# Shaping a minibinder against a probable redox protein from Bacillota

The target is a probable redox protein of the C_GCAxxG_C_C family from Bacillota, and the sequence used here may be one domain of it. The site consists mostly of loops, bordered by helices that carry several positively charged side chains.

Target sequence: MDELLLRSHELRDDPEVHYNCAQGVFIPFAEKKGLTKQQAFDIAQNFGGGMRAGMTCGAITGGLMALGLYGVGEPKDAVAFIQKISSLHGGRTQCRDLLAAEVTSKEQKKPHCDGMVYEAVEVVEEMLRERGIEI

The binder is a helical miniprotein of 73 residues.

Starting sequence: HIPSKEELYEIASEMEKEVEKALKAKDSPALHEFIDDLERIQSEIWNASGEELEEVLEELEEIKEAFVKWLNQ

Folding the sequences together gives this model.
Amino acid sequence: MDELLLRSHELRDDPEVHYNCAQGVFIPFAEKKGLTKQQAFDIAQNFGGGMRAGMTCGAITGGLMALGLYGVGEPKDAVAFIQKISSLHGGRTQCRDLLAAEVTSKEQKKPHCDGMVYEAVEVVEEMLRERGIEI
Amino acid sequence: HIPSKEELYEIASEMEKEVEKALKAKDSPALHEFIDDLERIQSEIWNASGEELEEVLEELEEIKEAFVKWLNQ
């Protein structure tokens, strides 16, 4: 498990603080770029739970924030990231839709969301590596 | 009376603060599940209309009851 993925697991499994999906993706990348954990926490806080409204999955918005932070902000790159994630989930991008399709019980929500977070971290890393961007 | 979205968001927010306070005192899978439930409920509040808001309130009350029961174990 690489450093950023390990950091994301630490946040999602934190015994004292709940880090949402967007925070779980964004904070590891933000810290490597020199932001404090608190700065990254605050930036991403409203994107969890699909922007608190069941809209775009927090793992996707967190990944887009990470890409933007590292200078990957062309429309084609944002769309490519979204499609890489959604193609693995029946074309779904909305938190409500993903949960309805993939979660059948309350105890399955966290494992599902963790999976989305870790998947997004890996896809961001892949896209940065493909572009020769050092983390 | 049918609750407003604003009233439901306030109830969910206050309960989330209590669950987070409990989490700082003692880590438990149940506490994380309550936080997850409250996150889902915020989405339901946003998407609900009319009589659906009463259903959301009932669900919030069920979560609160389960949390109080958990605290008393």

All structures and effects on binding described here are computed estimates, untested by experiment. Each design adds substitutions to the best design so far, and they are carried forward only if the prediction improves.

## The binder's connecting loop and second helix

The first design, D27K/D37E, reverses a charge in the loop after the binder's first helix and lengthens an acidic side chain in its second helix. The starting binder cannot be placed reliably on the target, so neither Asp27 nor Asp37 has known partners. The pair presumably makes the binder inferior to the start. Its placement stays uncertain, and the two effects cannot be separated.

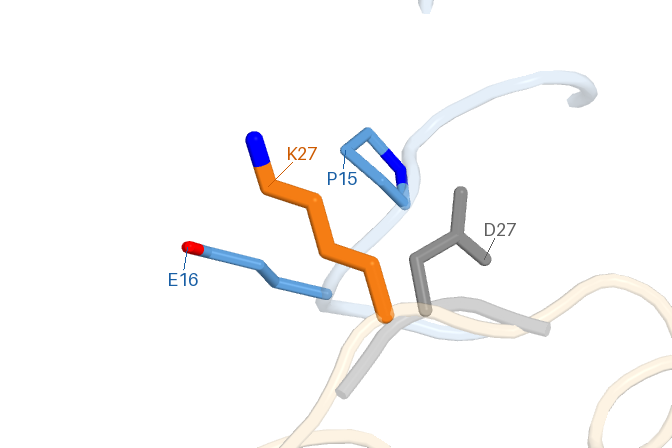
D27K near target Pro15 and Glu16, with the old side chain in gray, the new one in orange and target residues in blue. Here and below, any dashes link polar atoms that lie close in one sampled model; the text counts only contacts that most of the models share.

W46A/N47H removes a large aromatic ring from the second helix and turns the neighboring amide into an imidazole. Binder Trp46 and Asn47 likewise have no assignable contacts. The variant gives a predicted loss of affinity against the start. No dependable binding mode emerges, so there are no contacts to explain the loss.

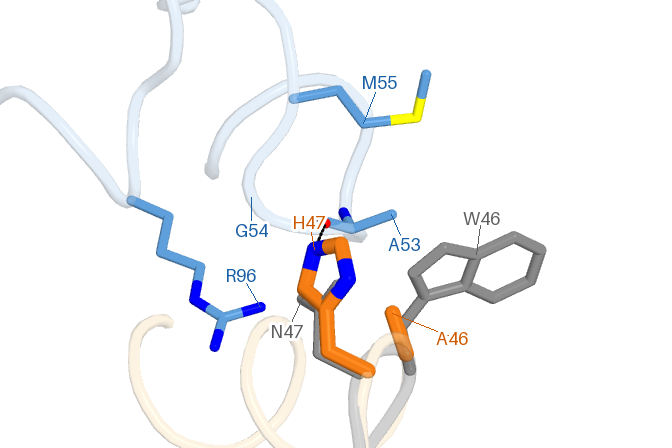
W46A/N47H beside target Ala53, Gly54, Met55 and Arg96.

D37E/E39D lengthens binder Asp37 and shortens Glu39, both in the second helix, while keeping their charges. Relative to the start, the modeled interaction is weaker, and the binder's position is still unresolved. Since net charge is unchanged, side-chain reach or helix stability may matter.

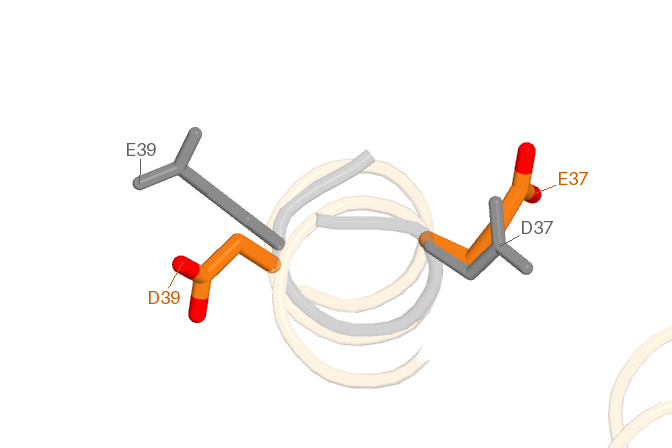
D37E/E39D, with the old binder laid onto the new pose and no target residue close enough to draw.

D27V/I35N makes the binder's loop residue Asp27 nonpolar and its helical Ile35 polar. The combination is predicted to make a worse binder than the start. Again the complex is too uncertain to read. Asparagine suits a helix poorly, but either substitution could be responsible.

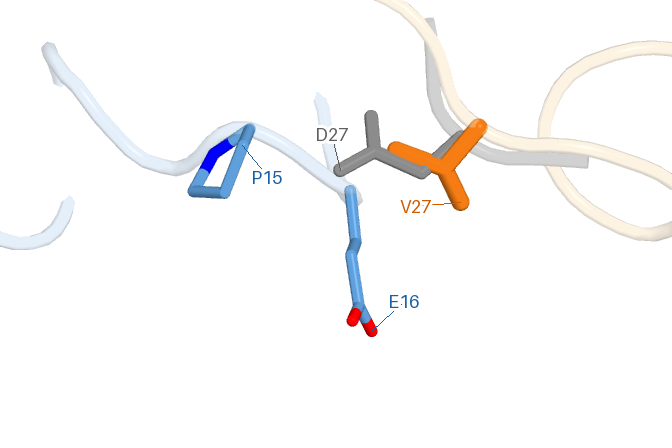
D27V near target Pro15 and Glu16, with the old binder laid onto the new pose.

W46V alone exchanges the broad ring of binder Trp46 for a small, branched side chain. For binding the target, this design is presumably inferior to the start. It finds no clear placement either, although the comparison suggests that tryptophan offers something valine lacks.

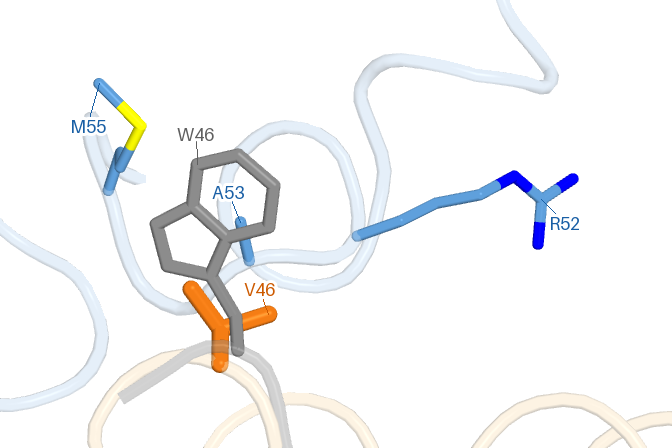
W46V beside target Arg52, Ala53 and Met55.

## Around the target's Pro15 and Glu16

D27P replaces Asp27 in the binder's loop, still without defined partners, with proline. The result is a predicted gain in affinity, and this becomes the best design so far. The binder now takes a well-defined position, with Pro27 resting against target Pro15 and Glu16. Proline restricts the backbone and may hold the loop in a shape that fits. It also removes a negative charge near target Glu16, though the earlier lysine and valine did so too, in pairs that brought no benefit.

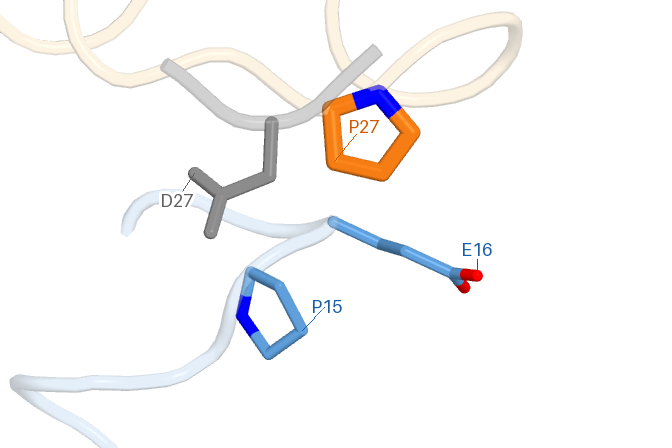
D27P beside target Pro15 and Glu16.

With Pro27 in place, L23V shortens binder Leu23, a residue of the first helix that lies against target Glu16 and Val17. The computed interaction is much weaker than that of the best design so far, and the binder loses its defined position. Valine has less reach than leucine, and its branch next to the backbone is unfavorable in a helix. Either property could contribute.

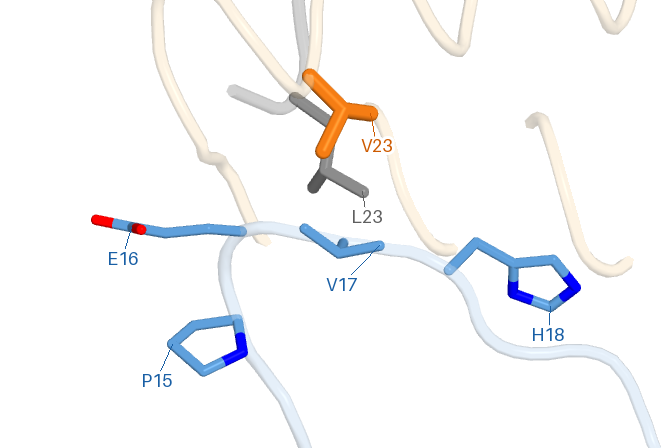
L23V beside target Pro15, Glu16, Val17 and His18.

L23A cuts the same leucine, the partner of target Glu16 and Val17, down to a methyl group. This makes for an essentially unchanged binder in the prediction, so Leu23 stays. Ala23 only grazes target Pro15 and Glu16, and binder His32 loses its hydrogen bond to the backbone of target Asp14. Because alanine is smaller than valine, lost bulk is a poor explanation for L23V. Branching is more plausible, as leucine and alanine both sit comfortably in helices.

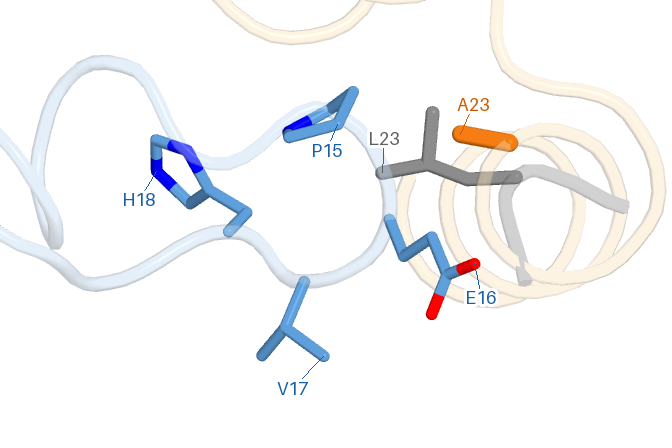
L23A beside target Pro15, Glu16, Val17 and His18.

P27I/R40Q replaces binder Pro27, which meets target Pro15 and Glu16, and binder Arg40, which lies against target Lys109. The design is presumably far inferior to the best so far, and it can no longer be placed with confidence. Losing proline's constraint on the loop would fit the earlier designs, but a contribution from R40Q cannot be excluded.

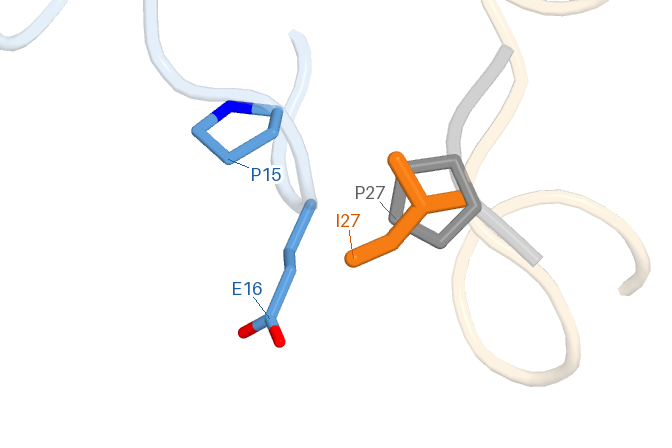
P27I beside target Pro15 and Glu16.

## Along the binder's helical face

Q42Y puts an aromatic ring in place of binder Gln42, which only brushes target Arg52 from the second helix. The variant brings a large predicted gain in affinity and is carried forward with D27P.

Tyr42 also makes only slight contact with Arg52, so the local contacts do not explain the size of the gain. The changes appear elsewhere. Binder His32 takes over from Glu39 in touching and hydrogen bonding to target His18, while binder Asp36 replaces Arg40 against target Lys109. Tyrosine may favor a different seating of the whole helix, which is a reason to inspect the entire interface after any substitution.

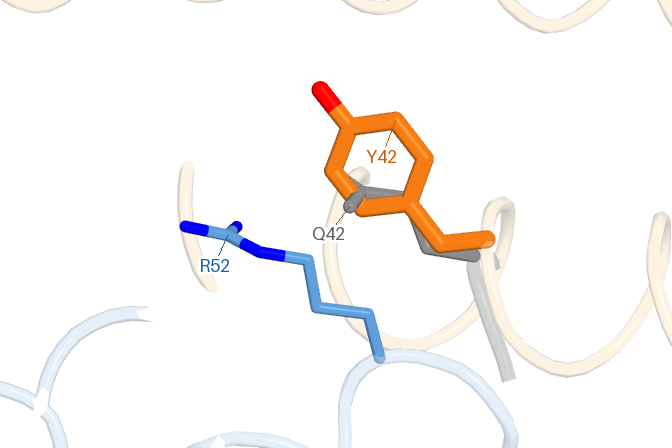
Q42Y beside target Arg52.

W46R introduces a positive charge at binder Trp46, which in this complex lies on target Ala53 and Met55. Relative to the best design so far, the predicted interaction is much weaker. Arg46 reaches the same residues, so the difference probably lies in the quality of the contact. A flexible chain with a charged tip is a poor substitute for a flat ring on a nonpolar patch.

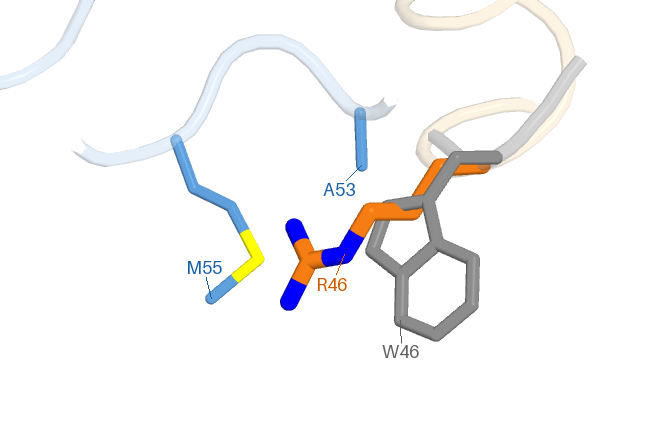
W46R beside target Ala53 and Met55.

L23Y enlarges binder Leu23 where it meets target Glu16 and Val17. This is expected to make a far worse binder than the best so far. Tyr23 itself keeps those contacts, reaches target His18 and hydrogen bonds to the backbone of target Asp14.

Other binder residues give up contacts, however. Pro27 leaves target Glu16, and His32 loses its hydrogen bonds to the backbone of target Asp14 and Pro15 while coming against Lys110. Binder Arg40 also ends up near the like charge of target Lys106. The bulky ring appears to gain its own contacts by displacing more useful ones.

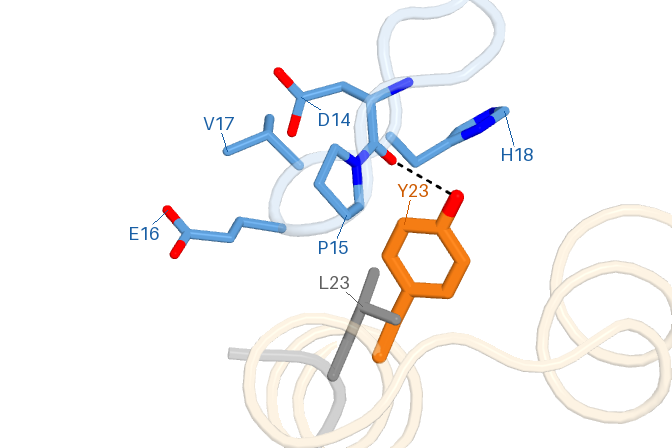
L23Y beside target Asp14, Pro15, Glu16, Val17 and His18.

## Charges facing the target's His18 and Lys109

E20R/R40D reverses charges in the binder's first and second helices, where neither Glu20 nor Arg40 now holds a steady contact with the target. The variant shows a predicted affinity gain, and both substitutions join D27P and Q42Y in the best design so far.

Arg20 hydrogen bonds to the backbone of target His18, and Asp40 settles against target Lys109 in a salt bridge. Binder Asp36 gives up its own salt bridge to that lysine, but now hydrogen bonds to it through the binder backbone and also bonds to target His18. An acid plausibly suits this lysine-rich edge better than arginine does, although neither substitution is tested alone and neither can take the credit.

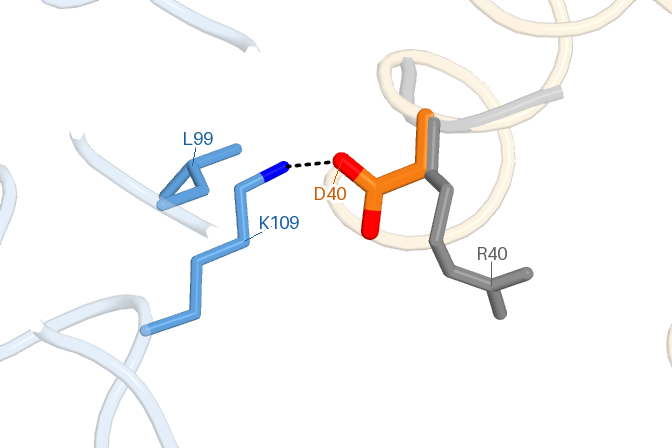
R40D beside target Leu99 and Lys109.

## The second helix and the target loops at its ends

W46V is now made in this design, where binder Trp46 covers target Ala53 and Met55. It presumably leaves the binder inferior to the best so far. Val46 touches Ala53 but no longer Met55, and binder Asn47 loses its hydrogen bond to the Ala53 backbone. Valine seems too small to span the patch and keep its neighbor in position.

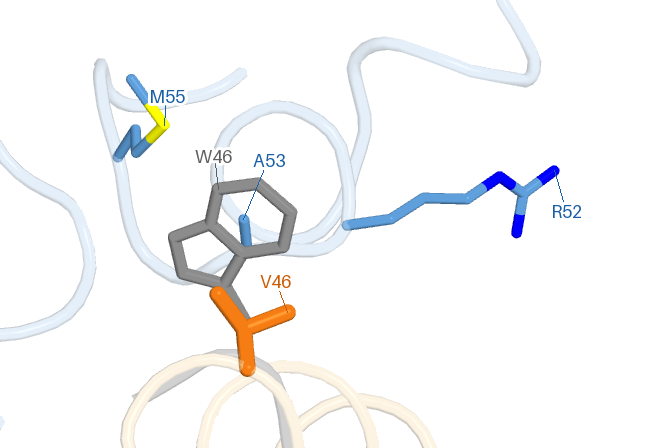
W46V with target Arg52, Ala53 and Met55.

S28F/H32S changes binder Ser28, a loop residue that skims target Pro15, and binder His32, which hydrogen bonds to the backbone of target Asp14 and Pro15 and both touches and bonds to His18. Predicted affinity falls below that of the best design so far. Despite its size, Phe28 also just skims Pro15, while Ser32 retains only a faint contact with His18. The lost histidine bonds are a likely cause, though this pair does not isolate them.

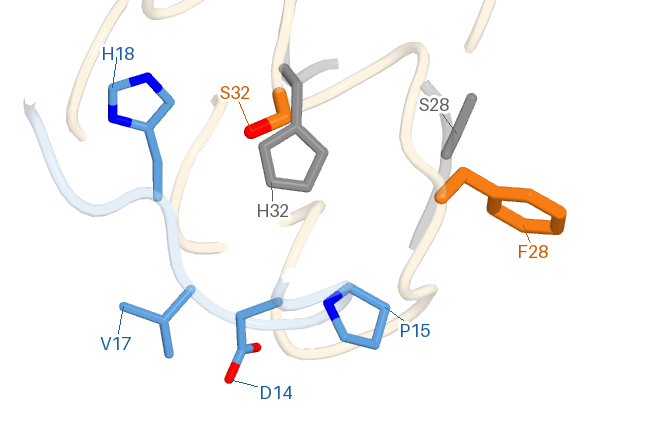
S28F/H32S beside target Asp14, Pro15, Val17 and His18.

I41V trims binder Ile41, a residue of the second helix with no persistent target contact. The modeled interaction is neither clearly stronger nor weaker than that of the best design so far, and Ile41 is kept. Val41 makes no steady contact either. Binder Glu39 loses its hydrogen bond to the backbone of target Gly49, which suggests that this bond contributes little by itself.

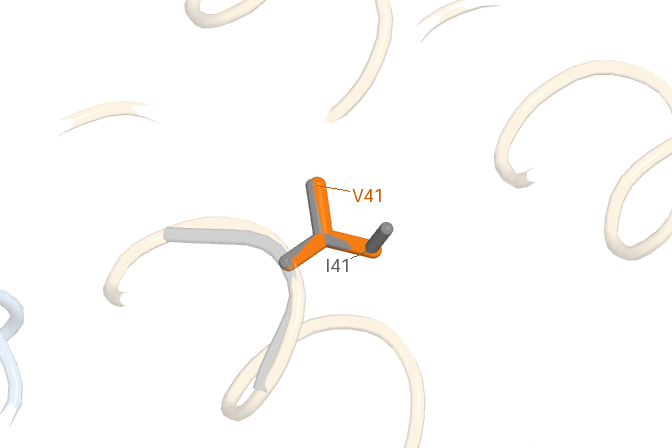
I41V, with no target residue close enough to draw.

W46I places isoleucine, somewhat larger than valine, where binder Trp46 spans target Ala53 and Met55. The prediction is a worse binder than the best so far. Ile46 reaches only Ala53, binder Asn47 again loses its bond to that residue's backbone, and binder Asp40 no longer lies snugly against target Lys109. Nonpolar character alone is apparently insufficient without the ring's breadth.

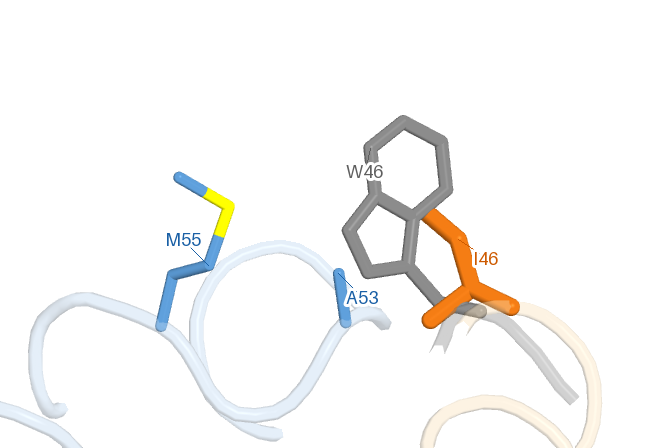
W46I beside target Ala53 and Met55.

H32L puts a nonpolar side chain of similar size in place of binder His32, the hydrogen-bonding partner of target Asp14, Pro15 and His18. This binder is presumably inferior to the best design so far. Leu32 still leans on His18 but cannot form those bonds, and the bond from binder Glu39 to target Gly49 also disappears. Since I41V loses the latter at little cost, histidine's own polar contacts are the likelier explanation.

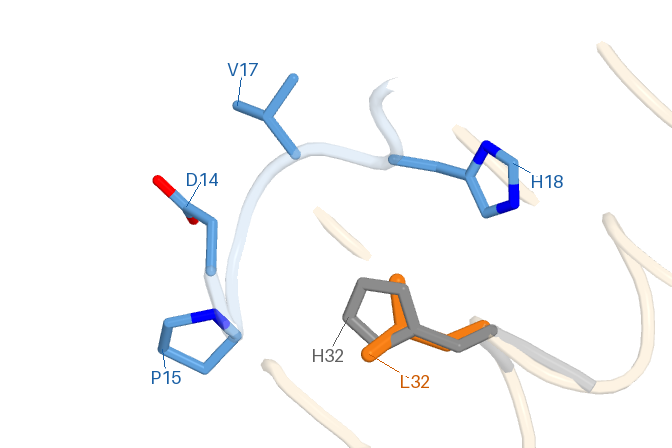
H32L beside target Asp14, Pro15, Val17 and His18.

## The interface as a whole

The best design overall carries E20R/D27P/R40D/Q42Y. It is predicted to bind far better than the start, and its interface is modeled with confidence.

Its sequence: HIPSKEELYEIASEMEKEVRKALKAKPSPALHEFIDDLEDIYSEIWNASGEELEEVLEELEEIKEAFVKWLNQ

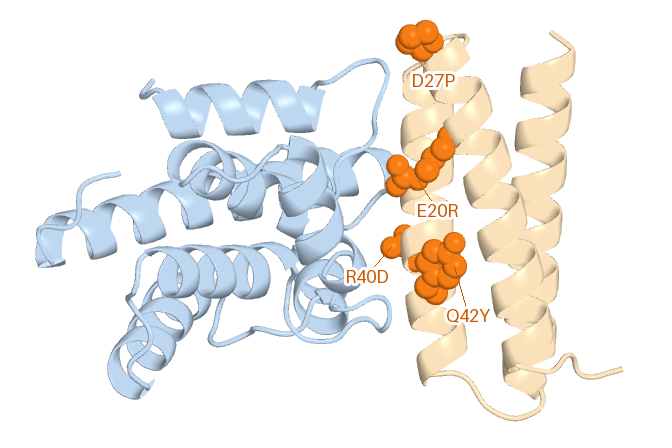
The whole complex, with the target in pale blue, the binder in pale orange and the side chains that differ from the start as orange spheres.

Along the target loop from Asp14 to His18, the predictions favor a constrained binder loop and well-placed hydrogen bonds. Binder Pro27 fits against target Pro15 and Glu16, while binder His32 bonds to the loop's backbone and to His18. Binder Arg20, Ile35 and Asp36 also engage that target histidine. Binder position 23 accepts leucine or alanine, both good helix formers.

Opposite the target's lysines, the favored design presents acids. Binder Glu33 and Asp37 form salt bridges with target Lys106, and binder Glu39 and Asp40 with Lys109, although their individual contributions are untested.

At the target loop from Arg52 to Met55, the predictions favor aromatic rings. In the best design, binder Tyr42 lies against target Arg52, and binder Trp46 spans Ala53 and Met55. Beside them, binder Ser43 hydrogen bonds to the backbone of target Gly54, and binder Asn47 to the Ala53 backbone and Arg96.

On the binder, the predictions argue against valine or tyrosine at position 23, removing the histidine's hydrogen bonds at 32, and smaller or positively charged replacements for Trp46. They also caution against bulk that adds local contacts while dislodging those nearby.